User: A phenylalanine stands out from a helix of my target, a cytochrome c domain-containing protein from Bacteroidota. How does this 64-residue minibinder sit against it?

Target sequence: MRFIIIVLCGILIFSSCRNKSKQKNDTVSDNMFMAEVSRVYGFKCAICHGKEGVSVIKTAPNLTESQMTLEERIAIIKYGKTSMPPQKDVLDAKTIKGLALYIERFK

Starting binder: SLREEMRRVLEQMEDPELAEDFERYHLKMSKGLSEEDRMKILQAMKERMQSEGNPEEMREFMRQ

Computed backbone of the complex, before any changes:
Amino acid sequence: MRFIIIVLCGILIFSSCRNKSKQKNDTVSDNMFMAEVSRVYGFKCAICHGKEGVSVIKTAPNLTESQMTLEERIAIIKYGKTSMPPQKDVLDAKTIKGLALYIERFK
Amino acid sequence: SLREEMRRVLEQMEDPELAEDFERYHLKMSKGLSEEDRMKILQAMKERMQSEGNPEEMREFMRQ
Repeated sequence: MRFIIIVLCGILIFSSCRNKSKQKNDTVSDNMFMAEVSRVYGFKCAICHGKEGVSVIKTAPNLTESQMTLEERIAIIKYGKTSMPPQKDVLDAKTIKGLALYIERFK
Repeated sequence: SLREEMRRVLEQMEDPELAEDFERYHLKMSKGLSEEDRMKILQAMKERMQSEGNPEEMREFMRQ
């Protein structure tokens, strides 16, 4: 009974170390990707929505006040809305989702 | 006026292909908006162009 418990604790430690290493790699990759997403936001979104989500134009809503769900925001970016141009033909789905997540920082 | 300000911005561009891409992108991004909002977009694009260190990257985004 005690030896089995010690072995189980050792396995958990190994899992924690592996997860930590995997988590570090995922975190670094996520940071580089989100830095690229930040650049895309600056080029394609900020001219209307502002660098910090405060609208430049009357017809673009302030992203700081947005109550959209993530899925609703993905759809708006993907397909556009009225005067907001669609991105589905020029940005991949991962980048569109990244933009939707990036915009959460302005709330 | 929007037309006069666009002419001034485009005249500052020495690359005619960049100027064409900039004007096309402004038209695309401001389609259906008021002249006031279209002017605000023009000024935001001008500021982005002035702060961007890589004109090829800017051109690629504008061609999308």

Reply: All structures here are predicted, and every verdict on binding is computed from them rather than measured. The target's phenylalanine, F43, lies against the binder's R48, E52, E57, M58 and F61. In a nearby target loop, I47 meets the binder's M29, I41's neighbours A44 and M45, while the target's I57 meets the binder's D37, K40 and I41. Each variant is built on the running best and compared with it.

User: What does M58S do, in the binder's fourth helix?

Reply: The predicted effect is neutral. Serine still rests against the target's F43, which suggests that methionine's length adds little in this setting. The starting design remains the running best.

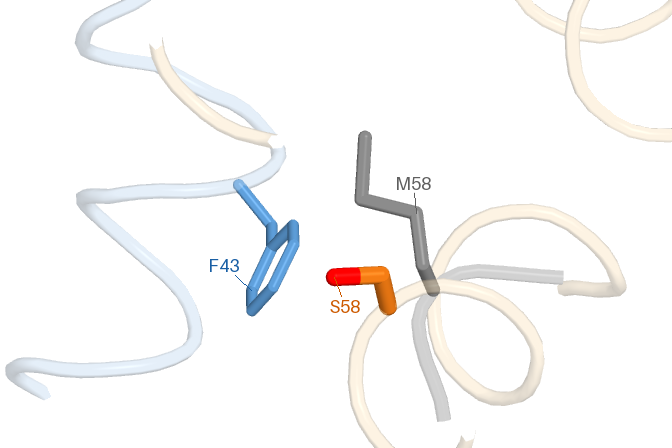
M58S beside the target's F43, with the old side chain gray, the new one orange and target residues blue. Only one of the repeated predictions is pictured each time, with dashes for its possible hydrogen bonds; the description keeps to bonds found in a majority of the models.

User: And K31M, in the loop after the second helix?

Reply: Again the predicted effect is neutral, so it is not kept. Lysine only grazes the target's S83, and methionine finds no lasting partner, so there seems little to gain or lose.

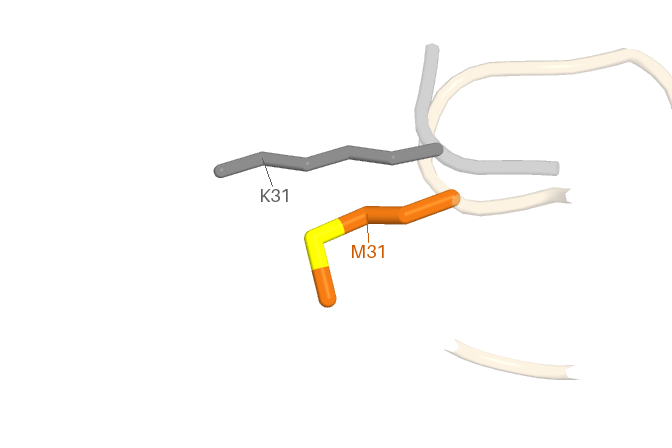
K31M, with no target residue near enough to be drawn.

User: What about Y25I/K40R?

Reply: This pair has a negative predicted effect and is dropped. Isoleucine gives up tyrosine's light contact with the target's F43, K44 and I47. R40 still lies against the target's V56 and I57, but brings its positive charge close to the target's K58. The binder's M29 also loses the target's P85. Lost contact or repulsion could each be responsible.

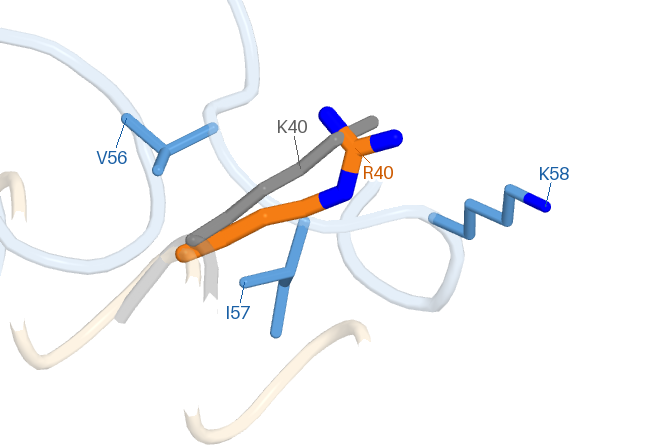
K40R with the target's V56, I57 and K58.

User: How does I41V/E60R fare?

Reply: The predicted effect is positive, making this the running best. E60 has no steady partner, whereas R60 forms a salt bridge with the target's E36, despite the like charge of the target's R39 nearby. The smaller V41 only brushes the target's C48 and I57, where isoleucine sits snugly. The salt bridge is the more obvious explanation, though neither replacement is tested alone.

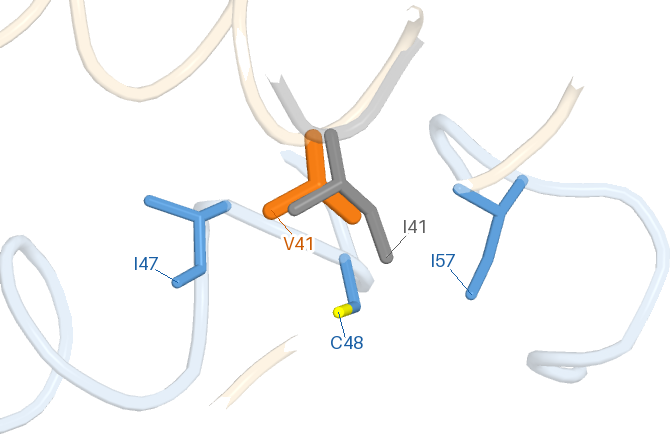
I41V with the target's I47, C48 and I57.

User: Suppose we add Y25H/L27E/F61I.

Reply: Together they have a positive predicted effect, and all are carried forward. H25 keeps the hydrogen bond that tyrosine makes to the target's F43 backbone in the previous running best. Position 27 has no steady target contact either way. I61 covers the target's R39, V40 and F43 as phenylalanine does, and also reaches K44. A branched aliphatic side chain may fit this helix face better, but the credit cannot be divided.

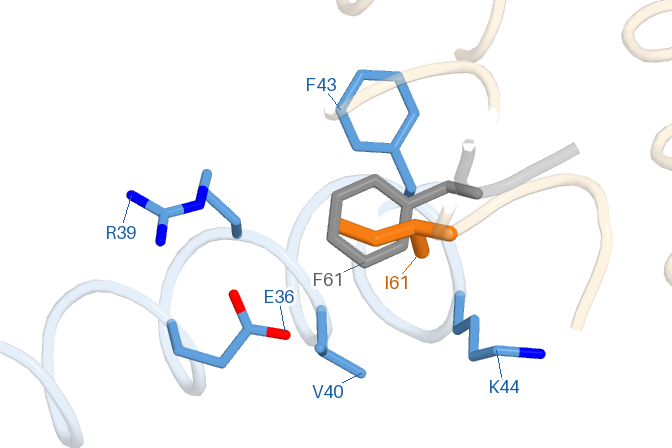
F61I with the target's E36, R39, V40, F43 and K44.

User: What happens with E52A/M62T?

Reply: The predicted effect is strongly negative, and the pair is discarded. In the running best, E52 leans on the target's F43 and M62 just reaches it. Shortening both may leave the ring poorly enclosed, but the variant has no reliable placement on the target, so its contacts cannot confirm that.

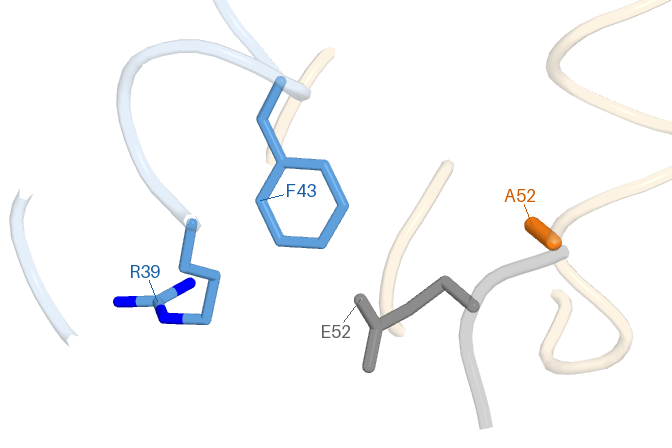
E52A with the target's R39 and F43.

User: Does K31Q matter?

Reply: Its predicted effect is neutral, and lysine stays. Glutamine skims the target's S83 just as lysine does. Along with the methionine result, this suggests that a positive charge is dispensable here.

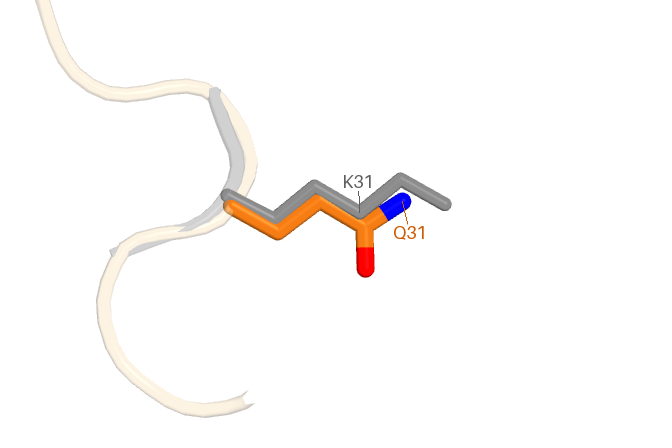
K31Q, with no target residue within drawing range.

User: What if M58S is made on the current running best?

Reply: This time the predicted effect is positive, and the variant becomes the running best. S58 keeps its contact with the target's F43, and the binder's M62 now settles against the ring too. Perhaps the small serine makes room for M62 now that neighbouring positions have changed. A replacement that does nothing in one background can help in another.

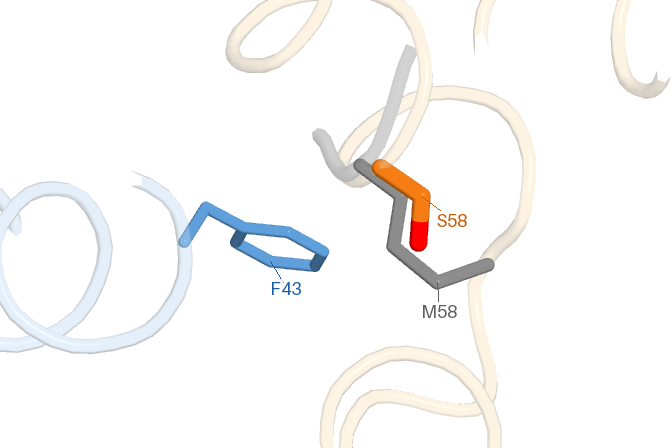
M58S with the target's F43.

User: How about R48E/R60Q/I61A?

Reply: The predicted effect is negative, so none is retained. E48 stays against the target's G42 and F43 and gains a salt bridge with its K51. However, Q60 loses the bridge to the target's E36, and A61 keeps only F43, letting go of the target's R39 and V40. Those losses along the binder's fourth helix plausibly outweigh the new charge pair.

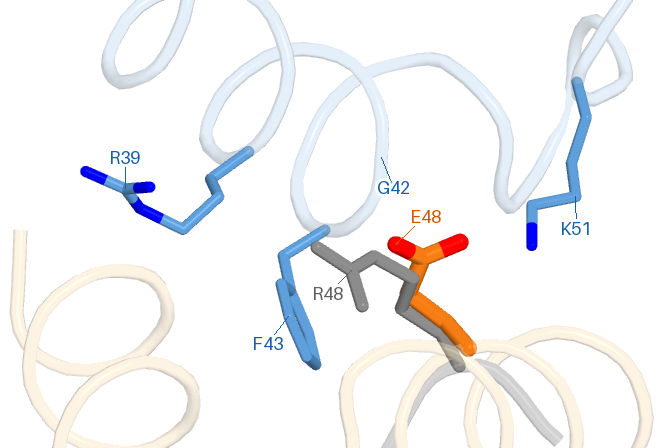
R48E with the target's R39, G42, F43 and K51.

User: And K31Y/R60L?

Reply: Here the predicted effect is strongly negative, and the running best stands. Y31 makes the same glancing contact with the target's S83 as lysine. L60 cannot pair with the target's E36 and finds no other steady partner. Since position 31 tolerates other replacements, losing the arginine is the likelier cause, although tyrosine is not tested separately.

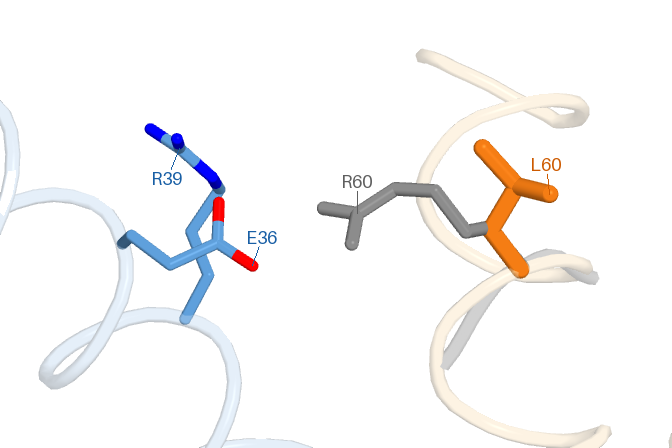
R60L with the target's E36 and R39.

User: What does M45V do in the third helix?

Reply: It is neutral in its predicted effect and is not adopted. Valine sits against the target's I47 as methionine does, so a shorter nonpolar side chain appears sufficient.

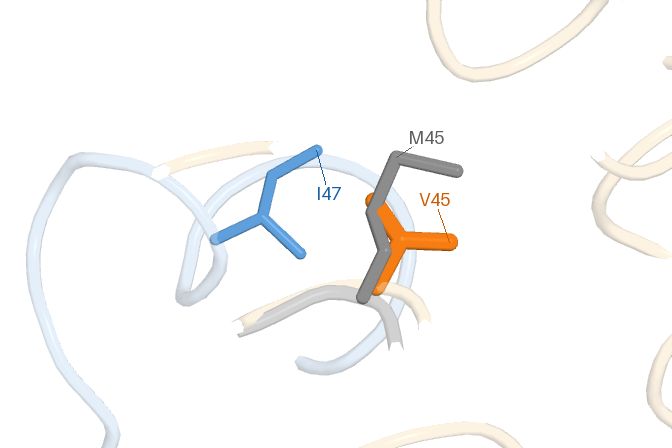
M45V with the target's I47.

User: And I61M?

Reply: The predicted effect is neutral here too, leaving isoleucine in place. Methionine covers the same target residues, R39, V40 and F43. This patch seems to accept either a branched or a flexible hydrophobic side chain of moderate size.

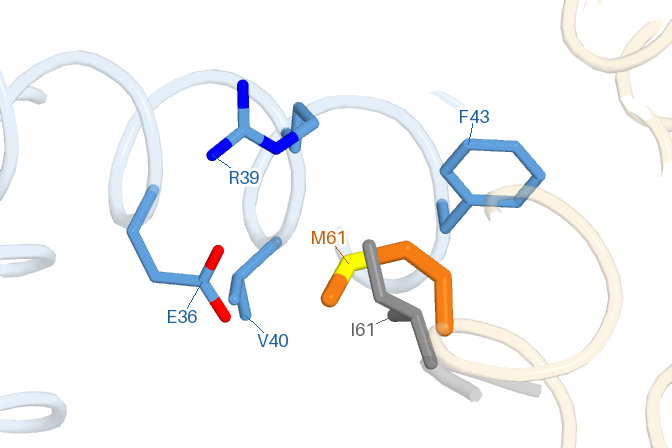
I61M with the target's E36, R39, V40 and F43.

User: What comes of M29N/E36Y/M45F?

Reply: A strongly negative predicted effect, so the variant is set aside. M29 spans the target's K44, I47 and P85, while the shorter, polar asparagine keeps only P85. F45, despite its bulk, makes only faint contact with the target's I47. The binder's position 36 has no steady partner before or after. The hydrogen bond from H25 to the target's F43 backbone also disappears. Poorer nonpolar cover of I47 is a reasonable explanation, with the blame unassigned.

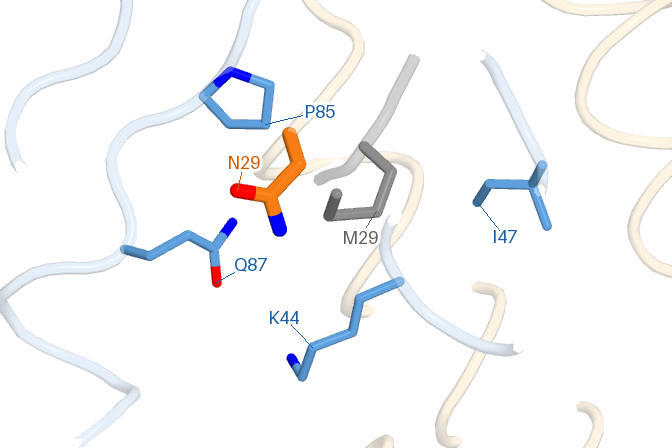
M29N with the target's K44, I47, P85 and Q87.

User: How does M29A/R48M/E52S compare?

Reply: Its predicted effect is negative, and it is not kept. A29 loses the target's K44 and only brushes I47 and P85. M48 holds the target's G42 and F43 and adds K51, while S52 still meets F43. The clearest loss is at position 29, again suggesting that methionine's reach is useful, though the other replacements may contribute.

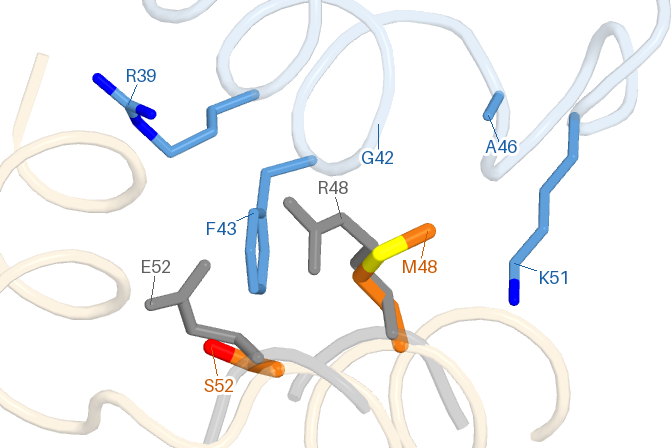
R48M/E52S with the target's R39, G42, F43, A46 and K51.

User: What about E36G/R48Q?

Reply: The predicted effect is neutral, so the running best is unchanged. The binder's position 36 stays clear of the target. Q48 preserves the contacts with the target's G42 and F43 and adds a hydrogen bond to its K51, with no net benefit. Position 48 apparently does not need arginine's charge.

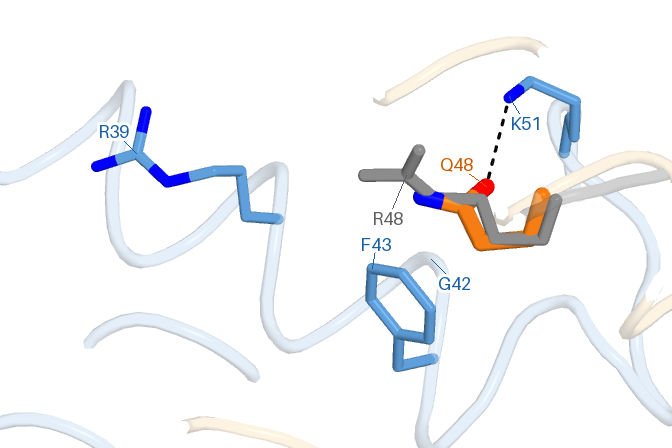
R48Q with the target's R39, G42, F43 and K51.

User: What happens with L33R/M62R?

Reply: The predicted effect is strongly negative, and both are rejected. In the running best, L33 lies against the target's I57 and M62 against its F43. Putting charges at these nonpolar contacts could be costly, because burying a charge strips away its water. That remains an inference, since no dependable binding geometry emerges for the variant.

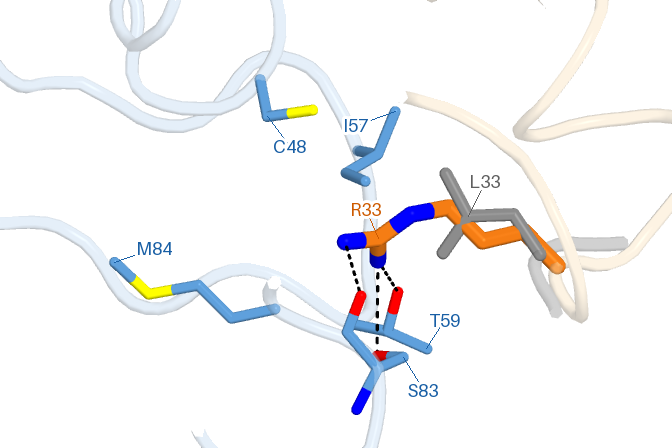
L33R with the target's C48, I57, T59, S83 and M84.

User: And K28L/R60V?

Reply: For this pair the predicted effect is strongly negative, so it is left out. L28 removes a like-charge approach to the target's K44 and lightly touches its P85, which looks harmless. V60, however, loses the salt bridge with the target's E36, and the binder's K40 slips off the target's V56. Every variant that replaces R60 fares worse, which points to that bridge, although each carries other replacements too.

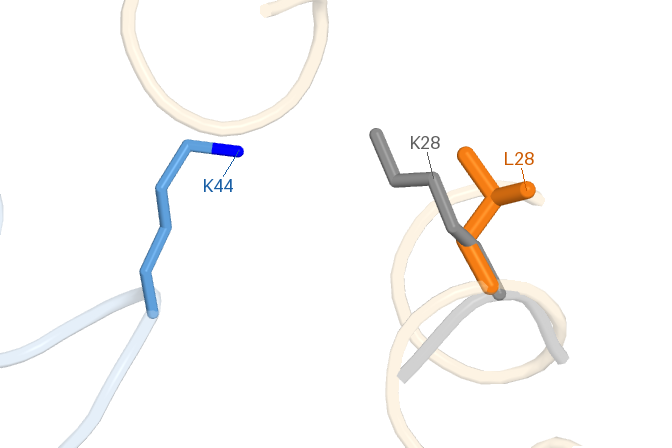
K28L with the target's K44.

User: What does V41F/I61L/Q64I do?

Reply: It has a strongly negative predicted effect and is not carried forward. In the running best, V41 meets the target's I47, I61 covers its R39, V40 and F43, and the backbone of Q64 hydrogen-bonds to its K44. Phenylalanine might be too bulky at position 41, but the modelled complex is too uncertain to show which replacement does the harm.

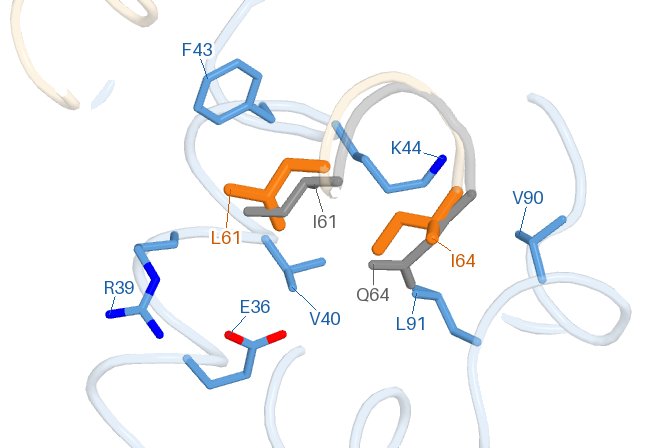
I61L/Q64I with the target's E36, R39, V40, F43, K44, V90 and L91.

User: Which design is best overall?

Reply: It is the one carrying Y25H/L27E/I41V/M58S/E60R/F61I. Relative to the start, the predicted effect is strongly positive, and the interface is modelled with confidence.

Final binder: SLREEMRRVLEQMEDPELAEDFERHHEKMSKGLSEEDRMKVLQAMKERMQSEGNPEESRRIMRQ

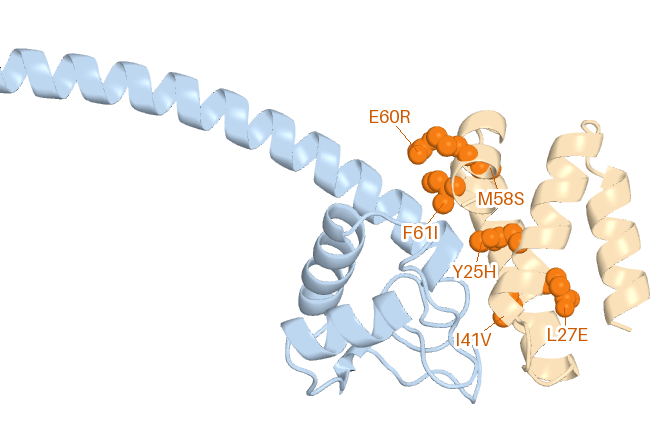
The whole final complex, with the target pale blue, the binder pale orange and side chains that differ from the start shown as orange spheres.

User: So what does this target want from a binder?

Reply: The predictions favor enclosing the target's F43, here with the binder's R48, E52, S58, I61 and M62, while H25 hydrogen-bonds to its backbone. Position 61 suits a medium hydrophobic side chain such as isoleucine or methionine. A small serine at 58 helps in the improved background, with methionine at 62, and position 48 accepts glutamine as well as arginine.

They also favor nonpolar cover for the target's I47 and I57: a long methionine at binder position 29, leucine at 33, valine at 41, and methionine or valine at 45. At the edge of the site, they favor arginine at 60, paired with the target's E36. Binder positions 31 and 36 appear more forgiving.

The replacements to avoid are known only from combinations, so each warning is tentative. The predictions disfavor removing R60, shortening M29 or I61, shortening E52 and M62 together, putting charges at 33 and 62, and placing aromatic bulk at 41 or 45.